Researcher: The target is the NinG protein from Burkholderia: MNRVLKMKRCRICARDFTPISSMSKVCSVPCSLEWARKLSEKKCLQESREGRKAVREARSRVKTRSDHLREAQAAFNAWVRARDEGLPCISCGRHHEGRWHAGHYRSVGSAPELRFEPLNVHLQCAPCNLYLSGNLTAYRINLIEKIGLEKVQWLETAHAPLKLTIEQIEQMKKFYRAEVRRIKKEM

The starting minibinder is: MSRRARYYLRKYKKYKRYERYFKRAYRKKKKSGSKGAAYYLRTYKSAKRFMKRMYKKYLRLLKAA

Computed backbone of the complex, before any changes:
Amino acid sequence: MNRVLKMKRCRICARDFTPISSMSKVCSVPCSLEWARKLSEKKCLQESREGRKAVREARSRVKTRSDHLREAQAAFNAWVRARDEGLPCISCGRHHEGRWHAGHYRSVGSAPELRFEPLNVHLQCAPCNLYLSGNLTAYRINLIEKIGLEKVQWLETAHAPLKLTIEQIEQMKKFYRAEVRRIKKEM
Amino acid sequence: MSRRARYYLRKYKKYKRYERYFKRAYRKKKKSGSKGAAYYLRTYKSAKRFMKRMYKKYLRLLKAA
């Protein structure tokens, strides 16, 4: 069945042409080669975008509760350093030029239920934090003077397990990040 | 003045403010008989020593220039 084919617009040069078949997309061999090149480039770009998306989705699915806790701990520790800015090291009682840490009185390993307790974490210099096992004898003496014996004894008692959902961990992370920004702005 | 000298001058000024704050906090705790007076006294003394060290470093850099 022979019917009159309508003119089409070439996808490469935009000229009108009379196609040989209804599947024709371009007017000539040079334009066909150029169109094939463009399709190859488009496919390559699409595969790159799809690859990046797949990596992001896989990373999101493997982000564990432990990953969320690590991020929240970093936010909380930054808040402790901002809260205690200007105070001396809780362990040695001295001001230093060096790096400052958020040092836990009760370690995360021994008292995970207190890892985000504001009374349990204070500004500590790197030597005391890293090399002297937190210098806990001096820590306790100075901590009693800072917050009082009753609160230190409370830290030393048994506490209920800390059970946080991922949502609660993320809310806490956002809260302490905002608090750091607020404190820096007021200073 | 040099970048390092400006750093020590900023540290001096910052810790001068902290020293004043801790001195007031000590006086307030001492007057009321509240717990923590000894903590603020030691903290005030520590801030004062550090402030003086920063000022000495600042002056040494000015003299070297």

Modeller: All structures and binding effects here are computed, so they are plausible estimates rather than measurements.

Researcher: Does Y18->R make a stronger binder than the starting design?

Modeller: No, it is predicted to be far weaker. In the binder's first helix, Y18 rests against the target's loop residues E85 and G86. Arginine could in principle pair with the glutamate, but the variant finds no reliable placement, suggesting that the ring's flat surface matters more.

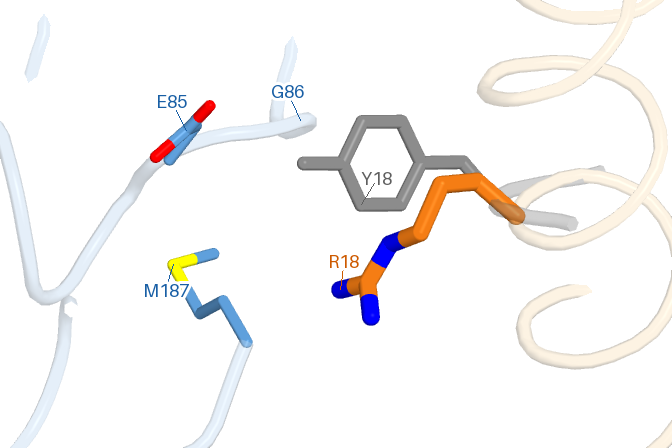
Y18->R overlaid on the earlier pose near E85, G86 and M187, with the old side chain gray, the new orange and target residues blue. Each close-up shows one of several predicted models, with close polar atoms joined by dashes; the text follows the consensus of the predictions, so the two can differ.

Researcher: Would Y7->K disrupt binding?

Modeller: No, predicted binding looks undisturbed. Y7, in the first helix, only grazes the target's E97, and lysine makes no lasting contact, so little seems at stake. The baseline stays.

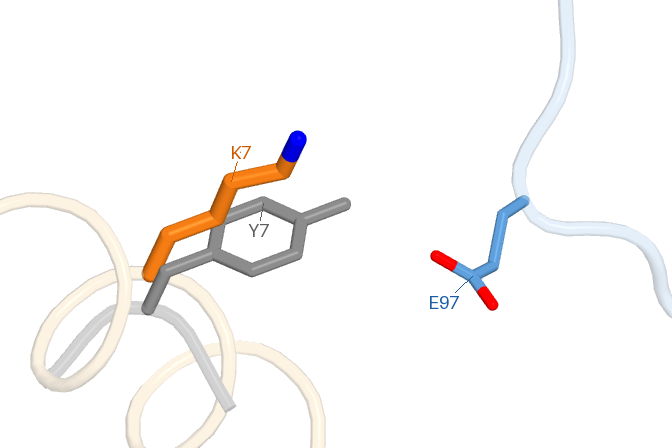
Y7->K beside the target's E97.

Researcher: What would you expect K57->A to do?

Modeller: Probably weaken binding. K57, in the second helix, forms a salt bridge with the target's E97. Alanine has neither the charge nor the reach to replace it.

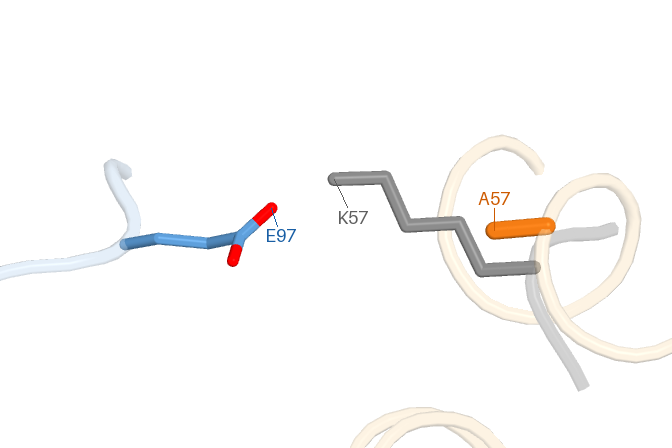
K57->A with the target's E97.

Researcher: Does T43->A damage the interface?

Modeller: No, it is predicted to benefit binding, and it becomes the baseline. Both side chains touch the target's P88, but the binder's A47 backbone now hydrogen-bonds to the target's H95. The smaller residue may let the second helix settle more snugly.

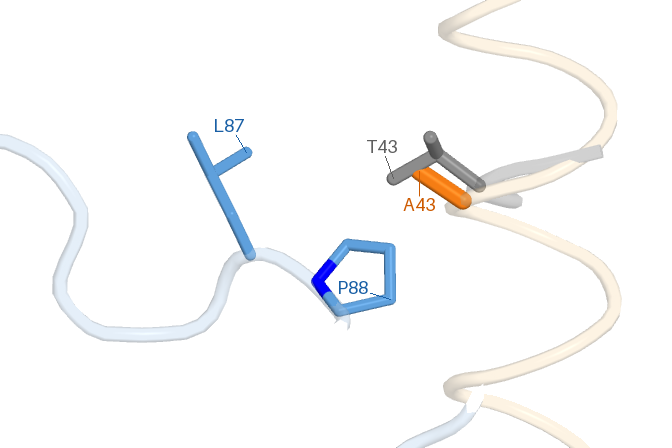
T43->A near the target's L87 and P88.

Researcher: Is the Y15->R variant stronger than the baseline?

Modeller: No, far weaker in the prediction. Y15, in the first helix, lies against the target's H95. Arginine keeps that contact and adds a hydrogen bond, but the binder shifts. Despite new contacts elsewhere, its K14 loses a salt bridge to the target's E85, and its R42 a hydrogen bond to N142.

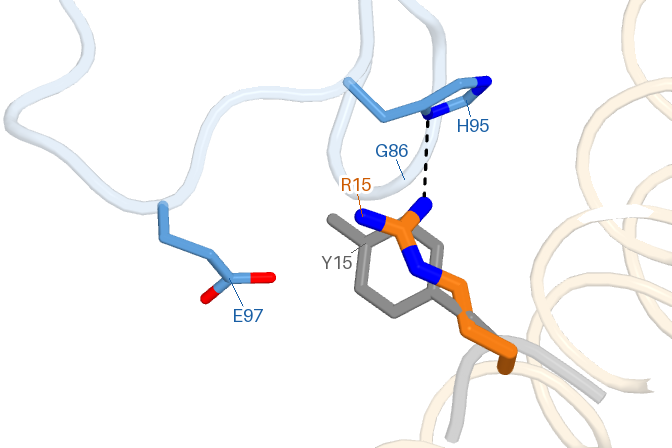
Y15->R with the target's G86, H95 and E97.

Researcher: Would F50->I disrupt binding?

Modeller: No, computed binding is about the same, so the baseline stands. From the second helix, F50 spans the target's H95, H96 and E97, while isoleucine reaches only H95. The binder repositions, and gains such as a salt bridge from its K11 to E97 may offset the losses.

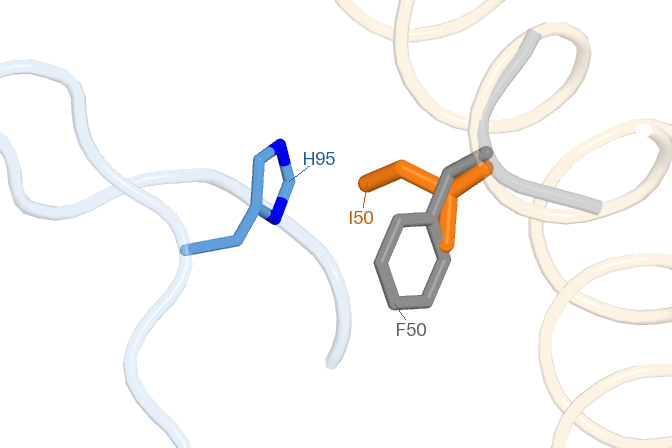
F50->I by the target's H95, with the old binder overlaid on the new pose.

Researcher: What should F50->W do to binding?

Modeller: Probably weaken it. Tryptophan also touches only the target's H95, and the binder's R42 loses its bond to N142. Since isoleucine tolerates the same narrowed contact, the larger ring's bulk is a likelier cause.

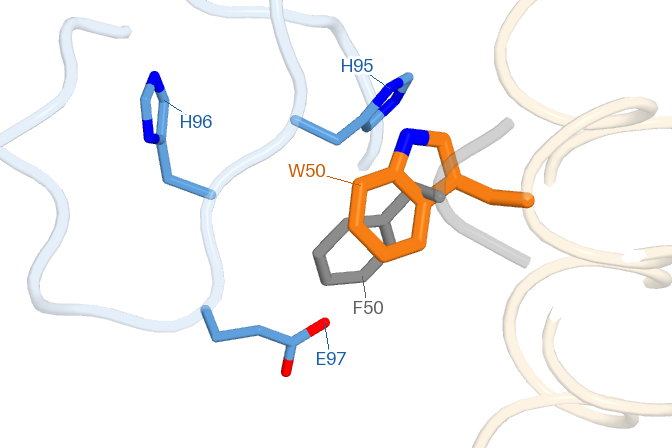
F50->W with the target's H95, H96 and E97.

Researcher: Does Y39->N harm the interface?

Modeller: Yes, predicted binding suffers badly. Y39, in the second helix, leans on E145 and K146 in a target helix. With asparagine there is no dependable pose, presumably because a short polar group cannot cover that surface.

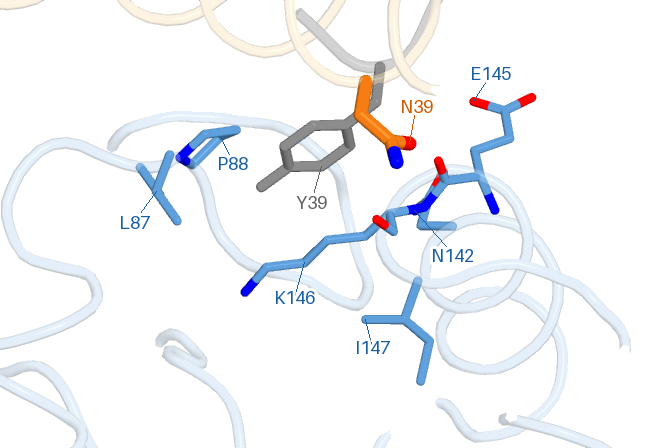
Y39->N overlaid on the earlier pose, near the target's L87, P88, N142, E145 and K146.

Researcher: Does F22->Y bind more strongly than the baseline?

Modeller: Yes, it is predicted to be far stronger, and it is carried forward. The ring, in the first helix, still covers the target's G86 and L87, and now touches E85 and hydrogen-bonds to its backbone. The added hydroxyl plausibly anchors an already well-placed ring. The binder's Y21, K35 and Y40 also gain contact with M187, G148 and L87 respectively, although its S46 and A47 lose hydrogen bonds involving backbone atoms.

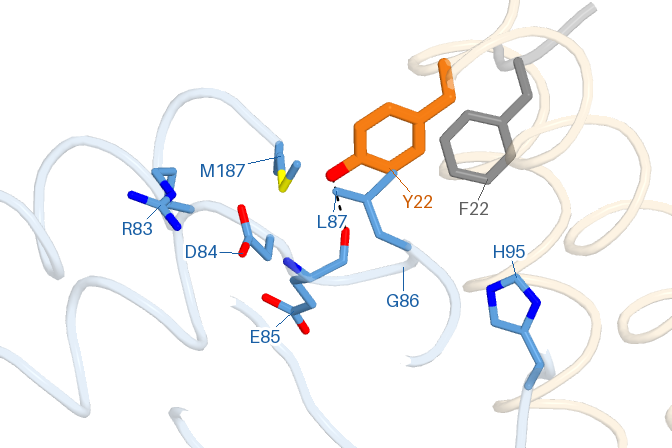
F22->Y with the target's R83 to L87, H95 and M187.

Researcher: Would Y39->H disrupt binding?

Modeller: Yes, severely, according to the prediction. Histidine touches the same target residues as tyrosine now does, L87, E145 and K146, so those contacts alone don't explain it. A smaller, more polar ring may cover them less well, and the binder's Y21 and K35 lose their new contacts.

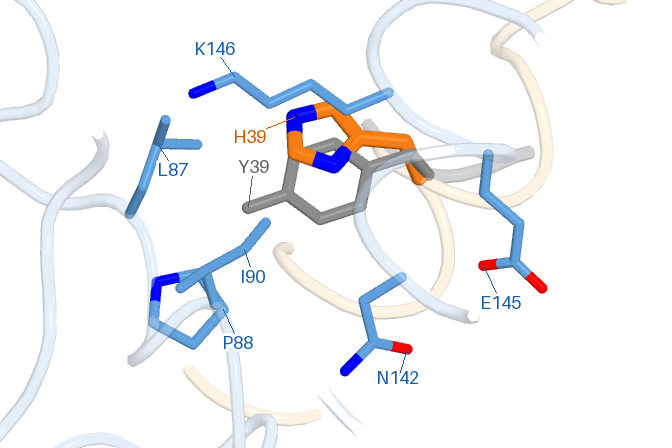
Y39->H among the target's L87, P88, I90, N142, E145 and K146.

Researcher: What do you expect from S46->V?

Modeller: Probably much weaker binding. S46, in the second helix, hydrogen-bonds to the target's H95, whereas valine can only press against it. The binder's Y15 also loses contact with H95, so this spot appears to suit a small polar side chain.

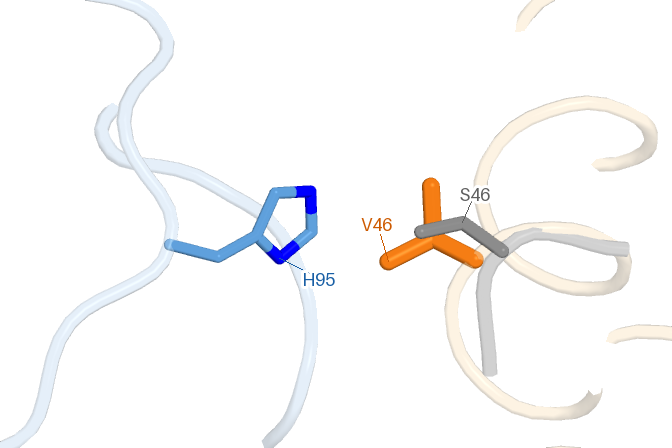
S46->V at the target's H95, with the old binder overlaid on the new pose.

Researcher: Does Y39->F damage the interface?

Modeller: No, predicted binding holds at about the same level, and the baseline keeps tyrosine. Phenylalanine retains the target's L87, E145 and K146 and adds I90. Taken with asparagine and histidine, this suggests that a sizeable hydrophobic ring matters here and the hydroxyl is dispensable.

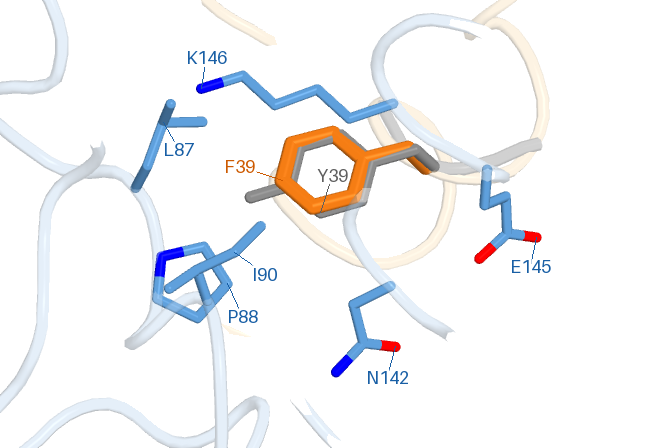
Y39->F among the target's L87, P88, I90, N142, E145 and K146.

Researcher: Is A38->R stronger than the baseline?

Modeller: No, it is predicted to be equivalent and is not kept. A38, in the second helix, has no steady partner. Arginine forms a salt bridge with the target's E145, but the binder's K35 leaves G148. The bridge may add little because the binder's R42 already pairs with that glutamate.

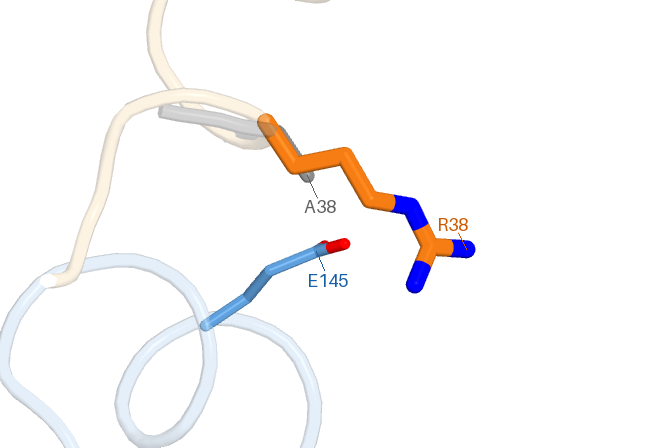
A38->R with the target's E145.

Researcher: Would K11->L disrupt binding?

Modeller: No, modelled binding is about level, leaving the baseline unchanged. K11, in the first helix, makes no consistent contact, and leucine merely brushes the target's E97. The binder's Y8 loses a hydrogen bond to E97, apparently at little cost.

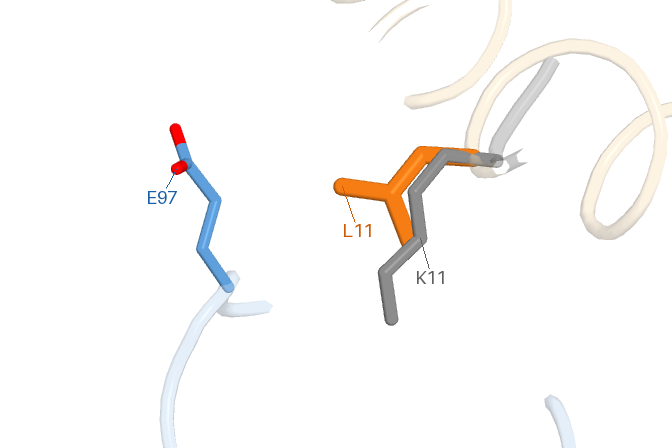
K11->L near the target's E97.

Researcher: What would Y15->W do to binding?

Modeller: Probably weaken it greatly. Tryptophan keeps the target's H95 and reaches G86 too, but the binder's A43 comes away from P88, while its Y8 and R42 lose hydrogen bonds. As with arginine, a longer side chain may unsettle the surrounding fit.

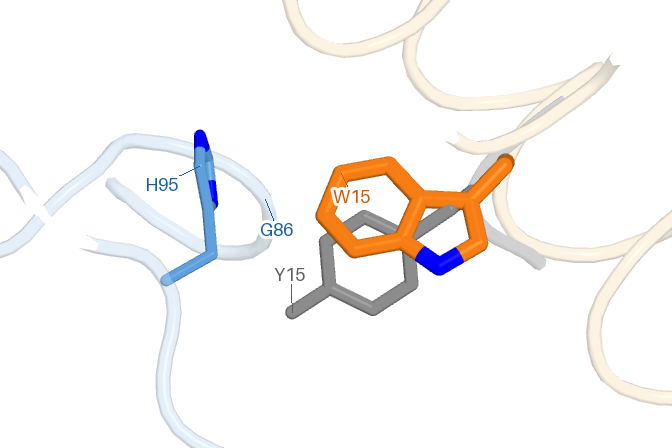
Y15->W with the target's G86 and H95.

Researcher: Which design is best overall?

Modeller: The one with T43->A/F22->Y, predicted to bind far better than the start, with a confidently modelled interface: MSRRARYYLRKYKKYKRYERYYKRAYRKKKKSGSKGAAYYLRAYKSAKRFMKRMYKKYLRLLKAA

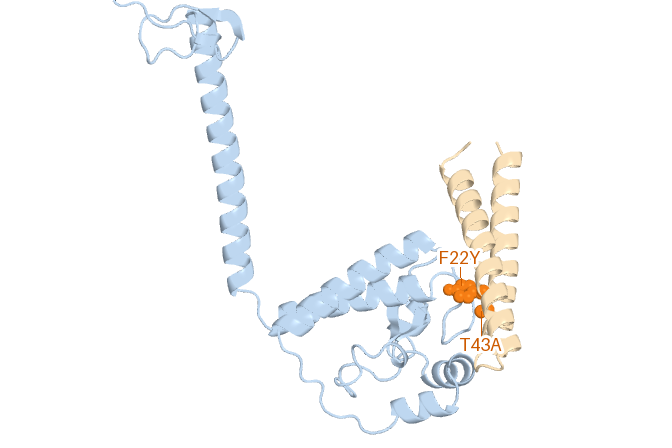
The final complex, with the target pale blue, the binder pale orange and the substituted side chains as orange spheres.

Researcher: What does this target want from a binder?

Modeller: The predictions favor aromatic rings against its loop from E85 to P88: tyrosine at binder positions 18 and 22, the latter bonding to the backbone, and tyrosine or phenylalanine at 39, reaching across to E145 and K146. Small alanine at 43 suits P88. Around the target's H95, they favor tyrosine at 15, serine at 46, and phenylalanine or isoleucine at 50. A positive charge at 57 pairs usefully with E97. The binder's K14 and R42 also form salt bridges, to E85 and E145, though neither is tested directly.

The predictions argue against arginine at 15 or 18, tryptophan at 15 or 50, smaller polar residues at 39, valine at 46 and alanine at 57. The substitutions at peripheral positions 7, 11 and 38 make little predicted difference, even when one adds a salt bridge.